# Antibody variants against a Xanthomonadales lumazine-binding protein

A phenylalanine on a short helix stood out at this site on the lumazine-binding protein from Xanthomonadales, with heavy-chain side chains of the starting antibody Fv gathered around it. All structures and binding effects described here were predicted by computation, and none is an experimental finding.

Target sequence: MNSHRDVLDVAQKYLRGIYIGGSATLHEVFRESARVEDIVTGAFRSRSAAEYIATVASRQSPFAGGEEFAMAPTSITVLGDMAVVTADLRFLGNNYFNVLSFLRDNGRWGIAHKLFGSPRR

Starting Fv: VH: EVQLVQSGAEVKKPGESLKISCKGSGYSFLNHVTAWVRQMPGKGLEWMGMILALFDEIRYSPSFQGQVTISADKSITTAYLQWSSLKASDTAMYYCARYGTEGRPSLEYWGQGTLVTVSS VL: DIVMTQTPLSSPVTLGQPASISCRSSQSLVDSNGDNSVSWLQQRPGQPPRLLIYKVSNRASGVPDRFSGSGAGTDFTLKISRVEAEDVGVYYCMQLYDLLLTFGGGTKVEIK

Backbone model:
Amino acid sequence: MNSHRDVLDVAQKYLRGIYIGGSATLHEVFRESARVEDIVTGAFRSRSAAEYIATVASRQSPFAGGEEFAMAPTSITVLGDMAVVTADLRFLGNNYFNVLSFLRDNGRWGIAHKLFGSPRR
Amino acid sequence: EVQLVQSGAEVKKPGESLKISCKGSGYSFLNHVTAWVRQMPGKGLEWMGMILALFDEIRYSPSFQGQVTISADKSITTAYLQWSSLKASDTAMYYCARYGTEGRPSLEYWGQGTLVTVSS
Amino acid sequence: DIVMTQTPLSSPVTLGQPASISCRSSQSLVDSNGDNSVSWLQQRPGQPPRLLIYKVSNRASGVPDRFSGSGAGTDFTLKISRVEAEDVGVYYCMQLYDLLLTFGGGTKVEIK
């Protein structure tokens, strides 16, 4: 059993979901209770996973625009039934840093929280 | 150097199958989107669809959905366009093209084309 | 589908004189960033298409200064300031704004 591999598989599925704008794919990796939070627009924003996924699905996806897939995990930490993955994403003219918190529940890893930002400069 | 090299010209009869290829080199094939474009004799360009090989993620033009199959072989950095049963109206030049980078893609690199002739 | 309408269909031009090709979209191509994802291709006789202009006005690598692009919204123009013999061919606009990439019908540039 390799929990690192299992968590990275879910993180990669998340990145694919962002790239294709895939509502079903993203619902499979987010826990229903998950929150997505950021301050990218200069004001604090907190959304449910469902609200966030609807936003992602409603815009033109990077894949639909023919963009290169330019997203990758940058670190992973696993401790028992919890994990954190960081990732760099470049798409739709912006760079993002993601912090994804995971929980294993009934043998299944899911994203419990997403924090993200866009580096200035 | 980015290159897209296509398989050679084909002469086929109606009802035959065909699979043509586009080998990408000089870049990360898995992470870049490849499109197929048709040009019927004396006509303009038509976008047929596209693929990202990394995830086998495929999009078809509605006009070509169900008419052709787009696929890739990651191990040899090659995209494919395939017909299960050719028609005379499939006679055309077929190009592969790679989308550009930087979040605003254009069809930046083009293969040399594969002429497909379908006649009885 | 977004329809891209090119005019003229054919543009015979005297060597050294300007040429202007118009492309009109069936809807606005301005994205949420204020950008227009319109490109221009050149196809010389017997050759594959070649990218000339991307994002309305940016010349691709190796494209001479005599080619320029402009426009916004629904109306886009490719200009050749001084047509040379090597510019003979068919020019296509294309949009990458929508989920489906579409091309204009093409404009044949020829020396009269």

HC and LC mark the antibody's heavy and light chains, each numbered sequentially, and residues without a prefix belong to the target. The phenylalanine was Phe63. Its helix led into a loop bearing Glu68 and Phe69, while another helix supplied Arg16, Tyr19 and Ile20. Each round was built on and compared with the reference, the best design up to that point.

1. The swaps were HC Leu54→Tyr, HC Pro105→Gly and LC Leu96→Lys. HC Leu54 in CDR-H2 had rested on Phe69, the CDR-H3 proline had no lasting contact, and LC Leu96 in CDR-L3 had grazed Gln60. Introduced together, they were a large predicted improvement, and the variant became the reference. The tyrosine stayed on Phe69, the lysine met Gly65, and the new glycine brushed it. HC Asn31 gained a hydrogen bond to the Phe69 backbone, and HC Thr101 reached Glu68. Aromatic packing or a more flexible CDR-H3 may have helped, though no swap was isolated.

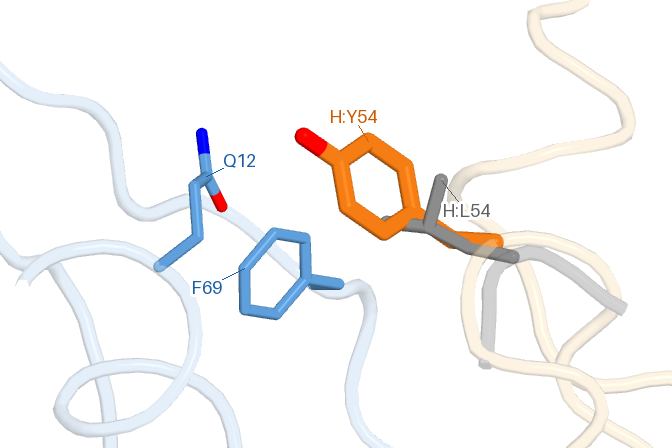
HC Leu54→Tyr near Gln12 and Phe69, with the old side chain gray, the new one orange and target residues blue. These views use one predicted model apiece and draw its polar contacts as dashes; the description keeps to bonds found in a majority of the models.

2. This round combined HC Val33→Phe, HC Ile58→Tyr, LC Asp98→Ile and LC Leu99→Met. The CDR-H1 valine had lain against Phe63 and Gly66, and HC Ile58 had skimmed Phe63. In CDR-L3, the aspartate's backbone had hydrogen-bonded to Gln60 and the leucine had touched Ala64. In summary, the prediction was a large setback. HC Phe33 additionally reached Glu67, but HC Leu52 lost Phe69, HC Tyr99 lost Gly66, and LC Ile98 lacked the Gln60 bond. A ring in place of the compact valine may have displaced its neighbors.

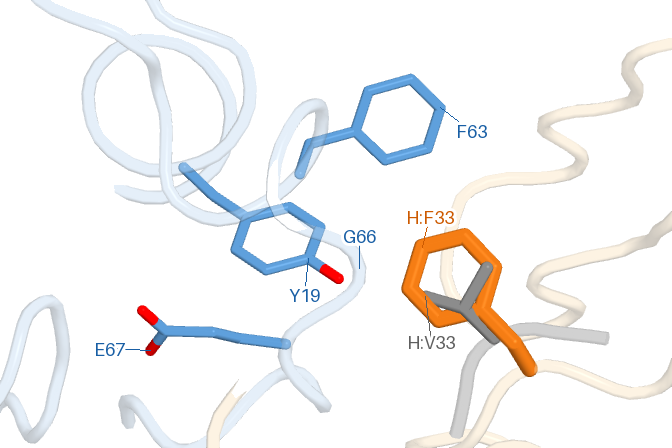
HC Val33→Phe with Tyr19, Phe63, Gly66 and Glu67.

3. HC Phe55→Leu came with HC Thr101→Gly and HC Glu102→Gly. The CDR-H2 phenylalanine had contacted Arg16 and Phe69, the threonine Glu68, and the glutamate nothing consistently. Predicted binding after these swaps was reduced. The leucine kept both partners and added Tyr19, but HC Gly101 left Glu68 and HC Asn31 lost a hydrogen bond to Phe69. Losing the flat ring beside the arginine, or loosening CDR-H3 here, could have been responsible.

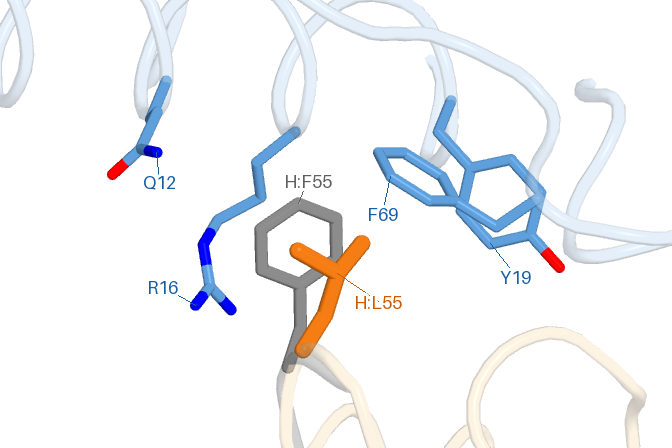
HC Phe55→Leu with Gln12, Arg16, Tyr19 and Phe69.

4. Next came HC Leu52→Lys, HC Tyr54→Thr, HC Ile58→Trp and HC Tyr99→His. The CDR-H2 leucine had nestled among Tyr19, Phe63 and Phe69. HC Tyr54 had touched Phe69, HC Ile58 had just reached Phe63, and HC Tyr99 had covered Gly65 and Gly66. With these swaps, modelled binding suffered greatly. No reliable placement of the Fv emerged, so new contacts were unknown. Burying a charge among aromatic rings was one plausible cost.

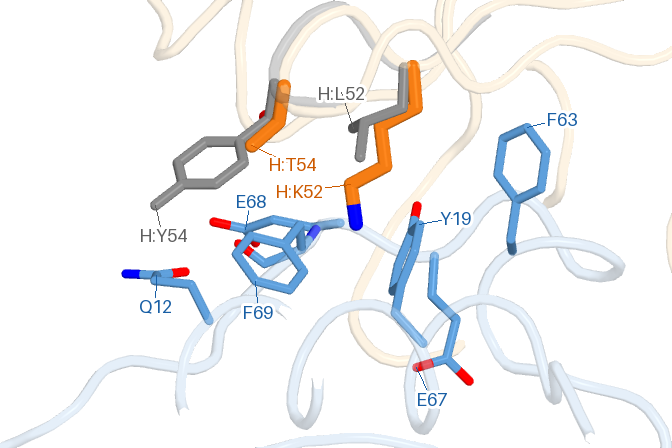
HC Leu52→Lys and HC Tyr54→Thr, laid onto the earlier design's pose, with Gln12, Tyr19, Phe63 and Phe69.

5. HC Glu57→Ala was joined by the reversions HC Gly105→Pro and LC Lys96→Leu. The CDR-H2 glutamate had formed a salt bridge with Arg16 and leaned on Ile20 and Phe63, while the other two had touched Gly65, the glycine only lightly. In this binder, the set was a large predicted setback. The complex could not be modelled with confidence. Alanine cannot pair with arginine, which suggested a cause, although proline's restriction of the backbone may also have mattered.

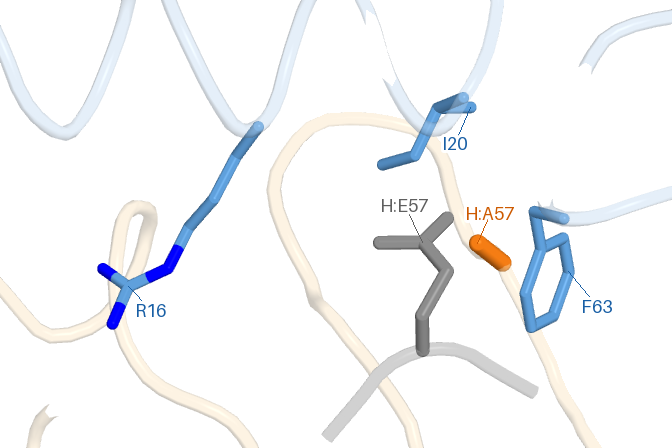
HC Glu57→Ala with Arg16, Ile20 and Phe63.

6. LC Leu99→Ala alone shortened a CDR-L3 side chain that had sat against Ala64. The computed verdict was an improvement, and the variant became the reference. The alanine still met Ala64, while HC Thr101 eased away from Glu68. A small side chain may have fitted more comfortably against the helix, but the contacts offered no clear explanation.

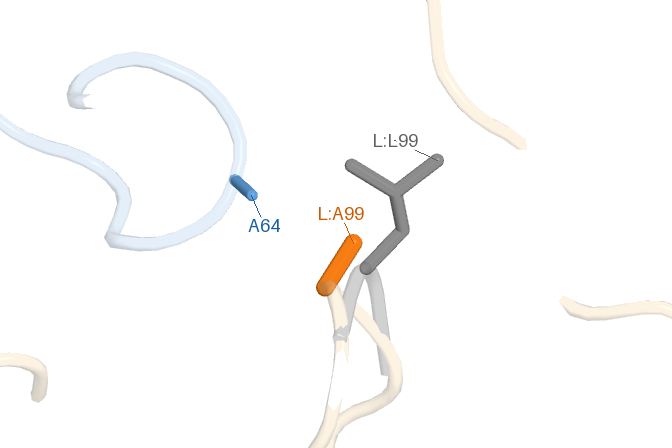
LC Leu99→Ala beside Ala64.

7. The swaps were HC Asn31→Asp, HC Val33→Thr, HC Phe55→Asn and HC Gly103→Asp. The CDR-H1 asparagine had hydrogen-bonded to the Phe69 backbone, the valine had touched Phe63 and Gly66, and the phenylalanine Arg16 and Phe69. The glycine had no regular partner. Expected binding afterwards was sharply reduced, and the pose was uncertain. Polar groups at nonpolar contacts, or extra negative charge near Glu67 and Glu68, may have been costly.

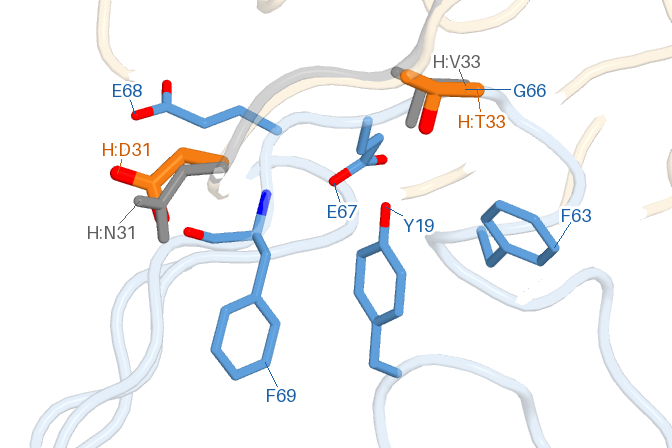
HC Asn31→Asp and HC Val33→Thr, laid onto the earlier design's pose, with Phe63, Gly66, Glu68 and Phe69.

8. HC Asn31→Tyr, HC Leu52→Val and HC Phe55→Tyr each replaced a partner of Phe69. The leucine had also touched Tyr19 and Phe63, and the phenylalanine Arg16. As for predicted binding, it suffered heavily. The Fv adopted a different pose, with both new tyrosines against His27 and Ala50 and the valine grazing Ser23 and Ala24. The move suggested that the fit around Phe69 had been disrupted.

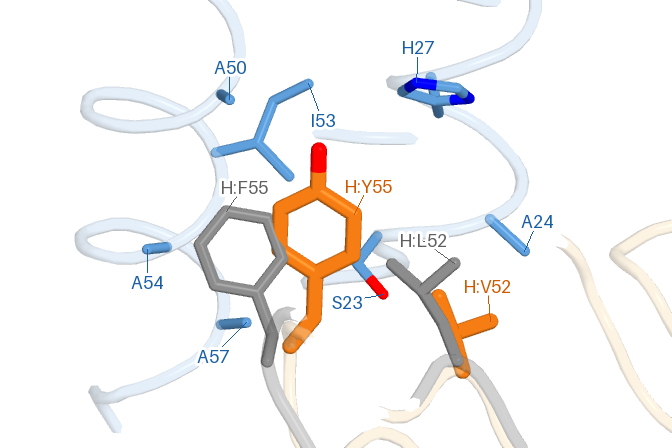
HC Phe55→Tyr and HC Leu52→Val, with the old binder laid onto the new pose, near Ser23, Ala24, His27 and Ala50.

9. This round made HC Phe55→Tyr, HC Glu57→Ala, HC Gly105→Pro and LC Ala99→Leu. The phenylalanine and glutamate had both engaged Arg16, the glycine had brushed Gly65, and the LC alanine had met Ala64. Introduced into the reference, these were a large computed setback. No dependable pose resulted. The swaps at HC 57 and HC 105 were shared with round 5, casting suspicion on that pair without separating them.

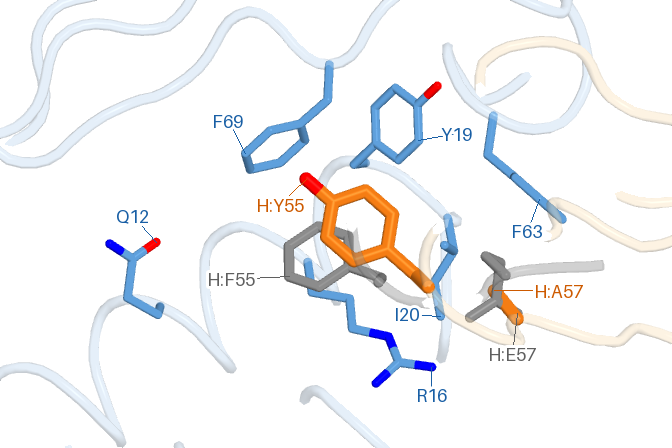
HC Phe55→Tyr and HC Glu57→Ala with Arg16, Ile20, Phe63 and Phe69.

10. HC Thr101→Ser removed a methyl group from a CDR-H3 residue that had only grazed Glu68. The prediction amounted to a neutral change, and the reference stood. The serine formed a backbone-to-backbone hydrogen bond with Glu68, as did HC Gly105 with Gly65, but HC Glu102 lost a salt bridge with Arg90. The gains and the loss may have cancelled.

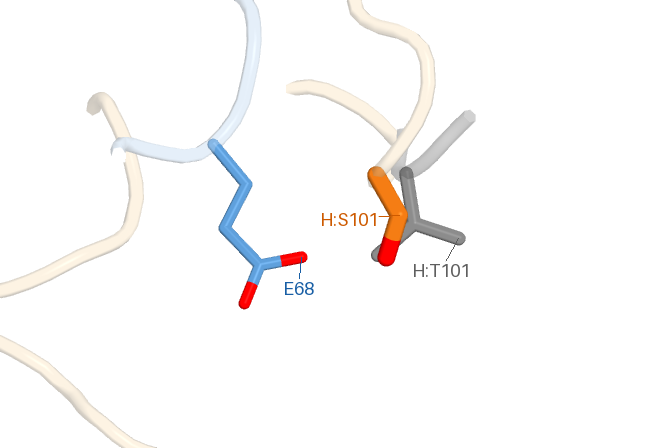
HC Thr101→Ser beside Glu68.

11. HC Ile51→Val, HC Leu52→Trp and HC Glu57→Leu came with LC Ser32→Asn. The isoleucine had skimmed Phe63, HC Leu52 had sat among the aromatic rings, the glutamate had paired with Arg16, and the CDR-L1 serine had no stable contact. Modelled binding after the swaps was greatly reduced, with no trustworthy arrangement of the complex. Tryptophan may have overfilled the aromatic cluster, and leucine could not supply the salt bridge.

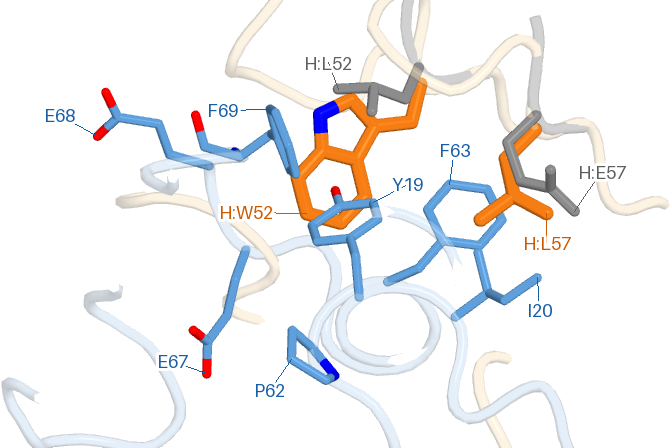
HC Leu52→Trp and HC Glu57→Leu, laid onto the earlier design's pose, with Tyr19, Ile20, Phe63 and Phe69.

12. The swaps were HC Tyr54→Ser, HC Gly103→His, LC Ser32→Tyr and LC Ala99→Phe. In the reference, the tyrosine had lain on Phe69 and hydrogen-bonded to Gln12, and the alanine had touched Ala64. The other two had no lasting partners. On this combination, predicted binding suffered. LC Tyr32 reached Leu92 and Gly93, and HC Arg104 paired with Glu67. However, HC Ser54 lost both partners, HC Asn31 lost a hydrogen bond, and the Arg90 salt bridge disappeared. The new contacts apparently did not repay those losses.

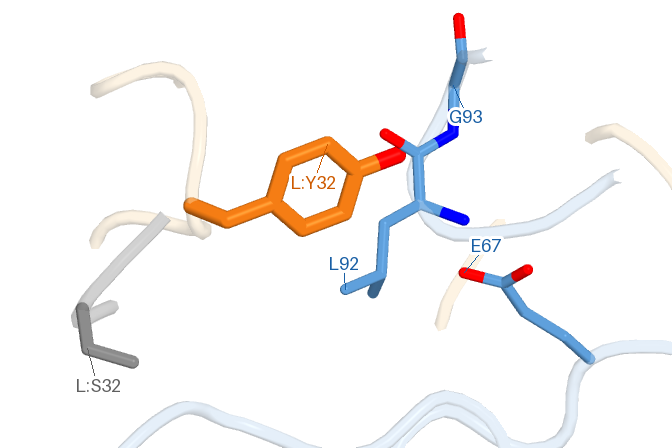
LC Ser32→Tyr, with the old binder laid onto the new pose, near Glu67, Leu92 and Gly93.

13. HC Met50→Phe, HC Phe55→Met and LC Ser32→Gly followed. The CDR-H2 methionine had pressed against Phe63 and Ala64, the phenylalanine against Arg16 and Phe69, and the serine against nothing steadily. Overall, this was a large predicted setback, and the Fv's position was unresolved. A rigid ring may have crowded the helix where flexible methionine had fitted, while Arg16 lost its aromatic neighbor on the antibody.

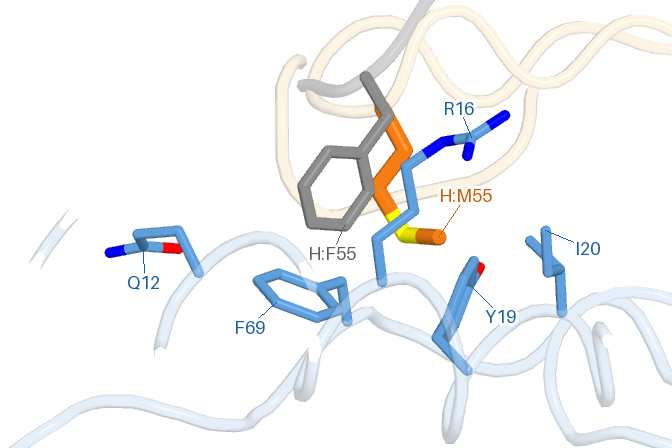
HC Phe55→Met, laid onto the earlier design's pose, with Arg16, Tyr19 and Phe69.

14. This round combined HC His32→Trp, HC Thr101→Ser, HC Gly103→His and LC Lys96→Leu. The CDR-H1 histidine and, faintly, the threonine had touched Glu68, the glycine had lacked a partner, and the lysine had met Gly65. Predicted binding afterwards was improved, and the variant became the reference. HC Trp32 and HC Ser101 lay against Glu68, the serine also bonding to its backbone. HC His103 hydrogen-bonded to Gln60 and touched Gly65 and Leu92, while HC Arg104 bonded to Gln60 and the Gly65 backbone. The LC 96 contact and the Arg90 salt bridge were lost. Closer engagement by CDR-H3 probably helped, though the serine alone had been neutral and the histidine had also appeared in round 12.

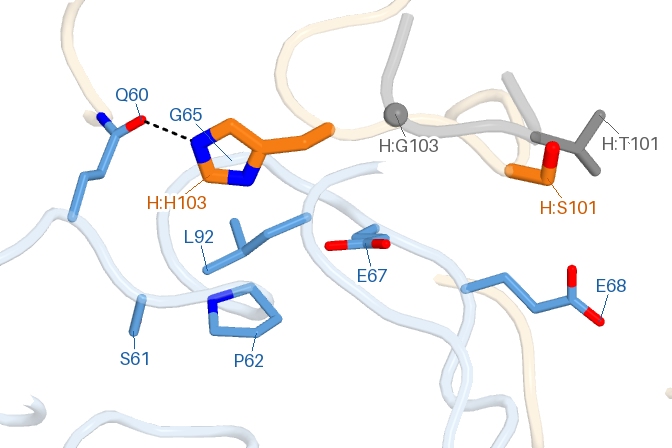
HC Gly103→His and HC Thr101→Ser with Gln60, Gly65, Glu68 and Leu92.

15. The swaps were HC Ile51→Leu, HC Leu52→Lys, HC Arg59→Tyr and HC Tyr99→Phe. The isoleucine had brushed Phe63, HC Leu52 had occupied the aromatic cluster, the arginine had lain along Phe63 and Ala64, and HC Tyr99 had covered Gly66. Here computed binding suffered severely, and no credible pose was obtained. As in round 4, a lysine among nonpolar rings was a likely but unproven cause.

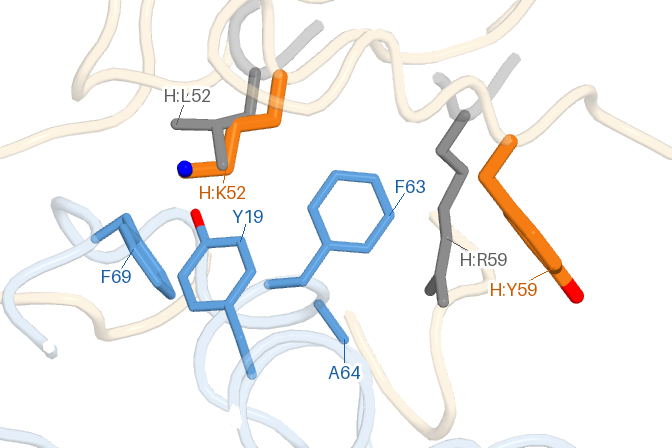
HC Leu52→Lys and HC Arg59→Tyr with Tyr19, Phe63, Ala64 and Phe69.

The best design overall came from round 14 and was predicted to bind far better than the start. It carried HC Trp32, HC Tyr54, HC Ser101, HC His103, HC Gly105 and LC Ala99, with LC 96 back at leucine.

Final Fv: VH: EVQLVQSGAEVKKPGESLKISCKGSGYSFLNWVTAWVRQMPGKGLEWMGMILAYFDEIRYSPSFQGQVTISADKSITTAYLQWSSLKASDTAMYYCARYGSEHRGSLEYWGQGTLVTVSS VL: DIVMTQTPLSSPVTLGQPASISCRSSQSLVDSNGDNSVSWLQQRPGQPPRLLIYKVSNRASGVPDRFSGSGAGTDFTLKISRVEAEDVGVYYCMQLYDALLTFGGGTKVEIK

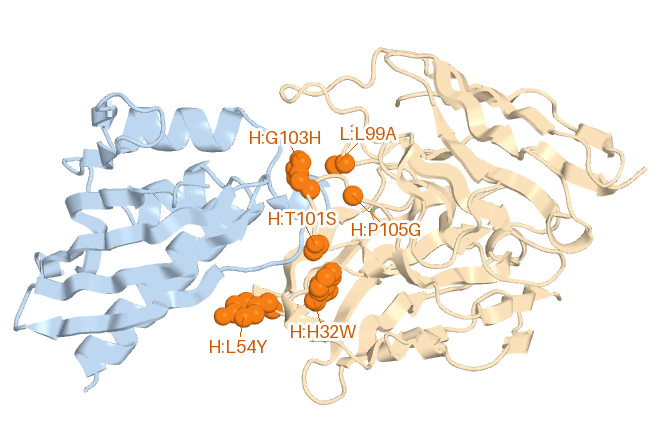
The final complex, with the target pale blue, the binder pale orange and side chains that differ from the start as orange spheres.

The predictions favored a largely nonpolar grip on Tyr19, Phe63 and Phe69, made by compact HC Val33, flexible HC Met50, medium-sized HC Leu52 and the rings of HC Tyr54 and HC Phe55. Around it, they favored an acid at HC 57 facing Arg16, HC Asn31 bonded to the Phe69 backbone, an aromatic HC 32 against Glu68, CDR-H3 hydrogen bonds to Gln60, Gly65 and Glu68, and a small LC 99 against Ala64. They disfavored variants that put charge or a different size at HC 52, placed rings at HC 33 or HC 50, or replaced HC Phe55 or HC Glu57. Those warnings all came from combined swaps, and only LC Leu99→Ala showed a predicted benefit on its own.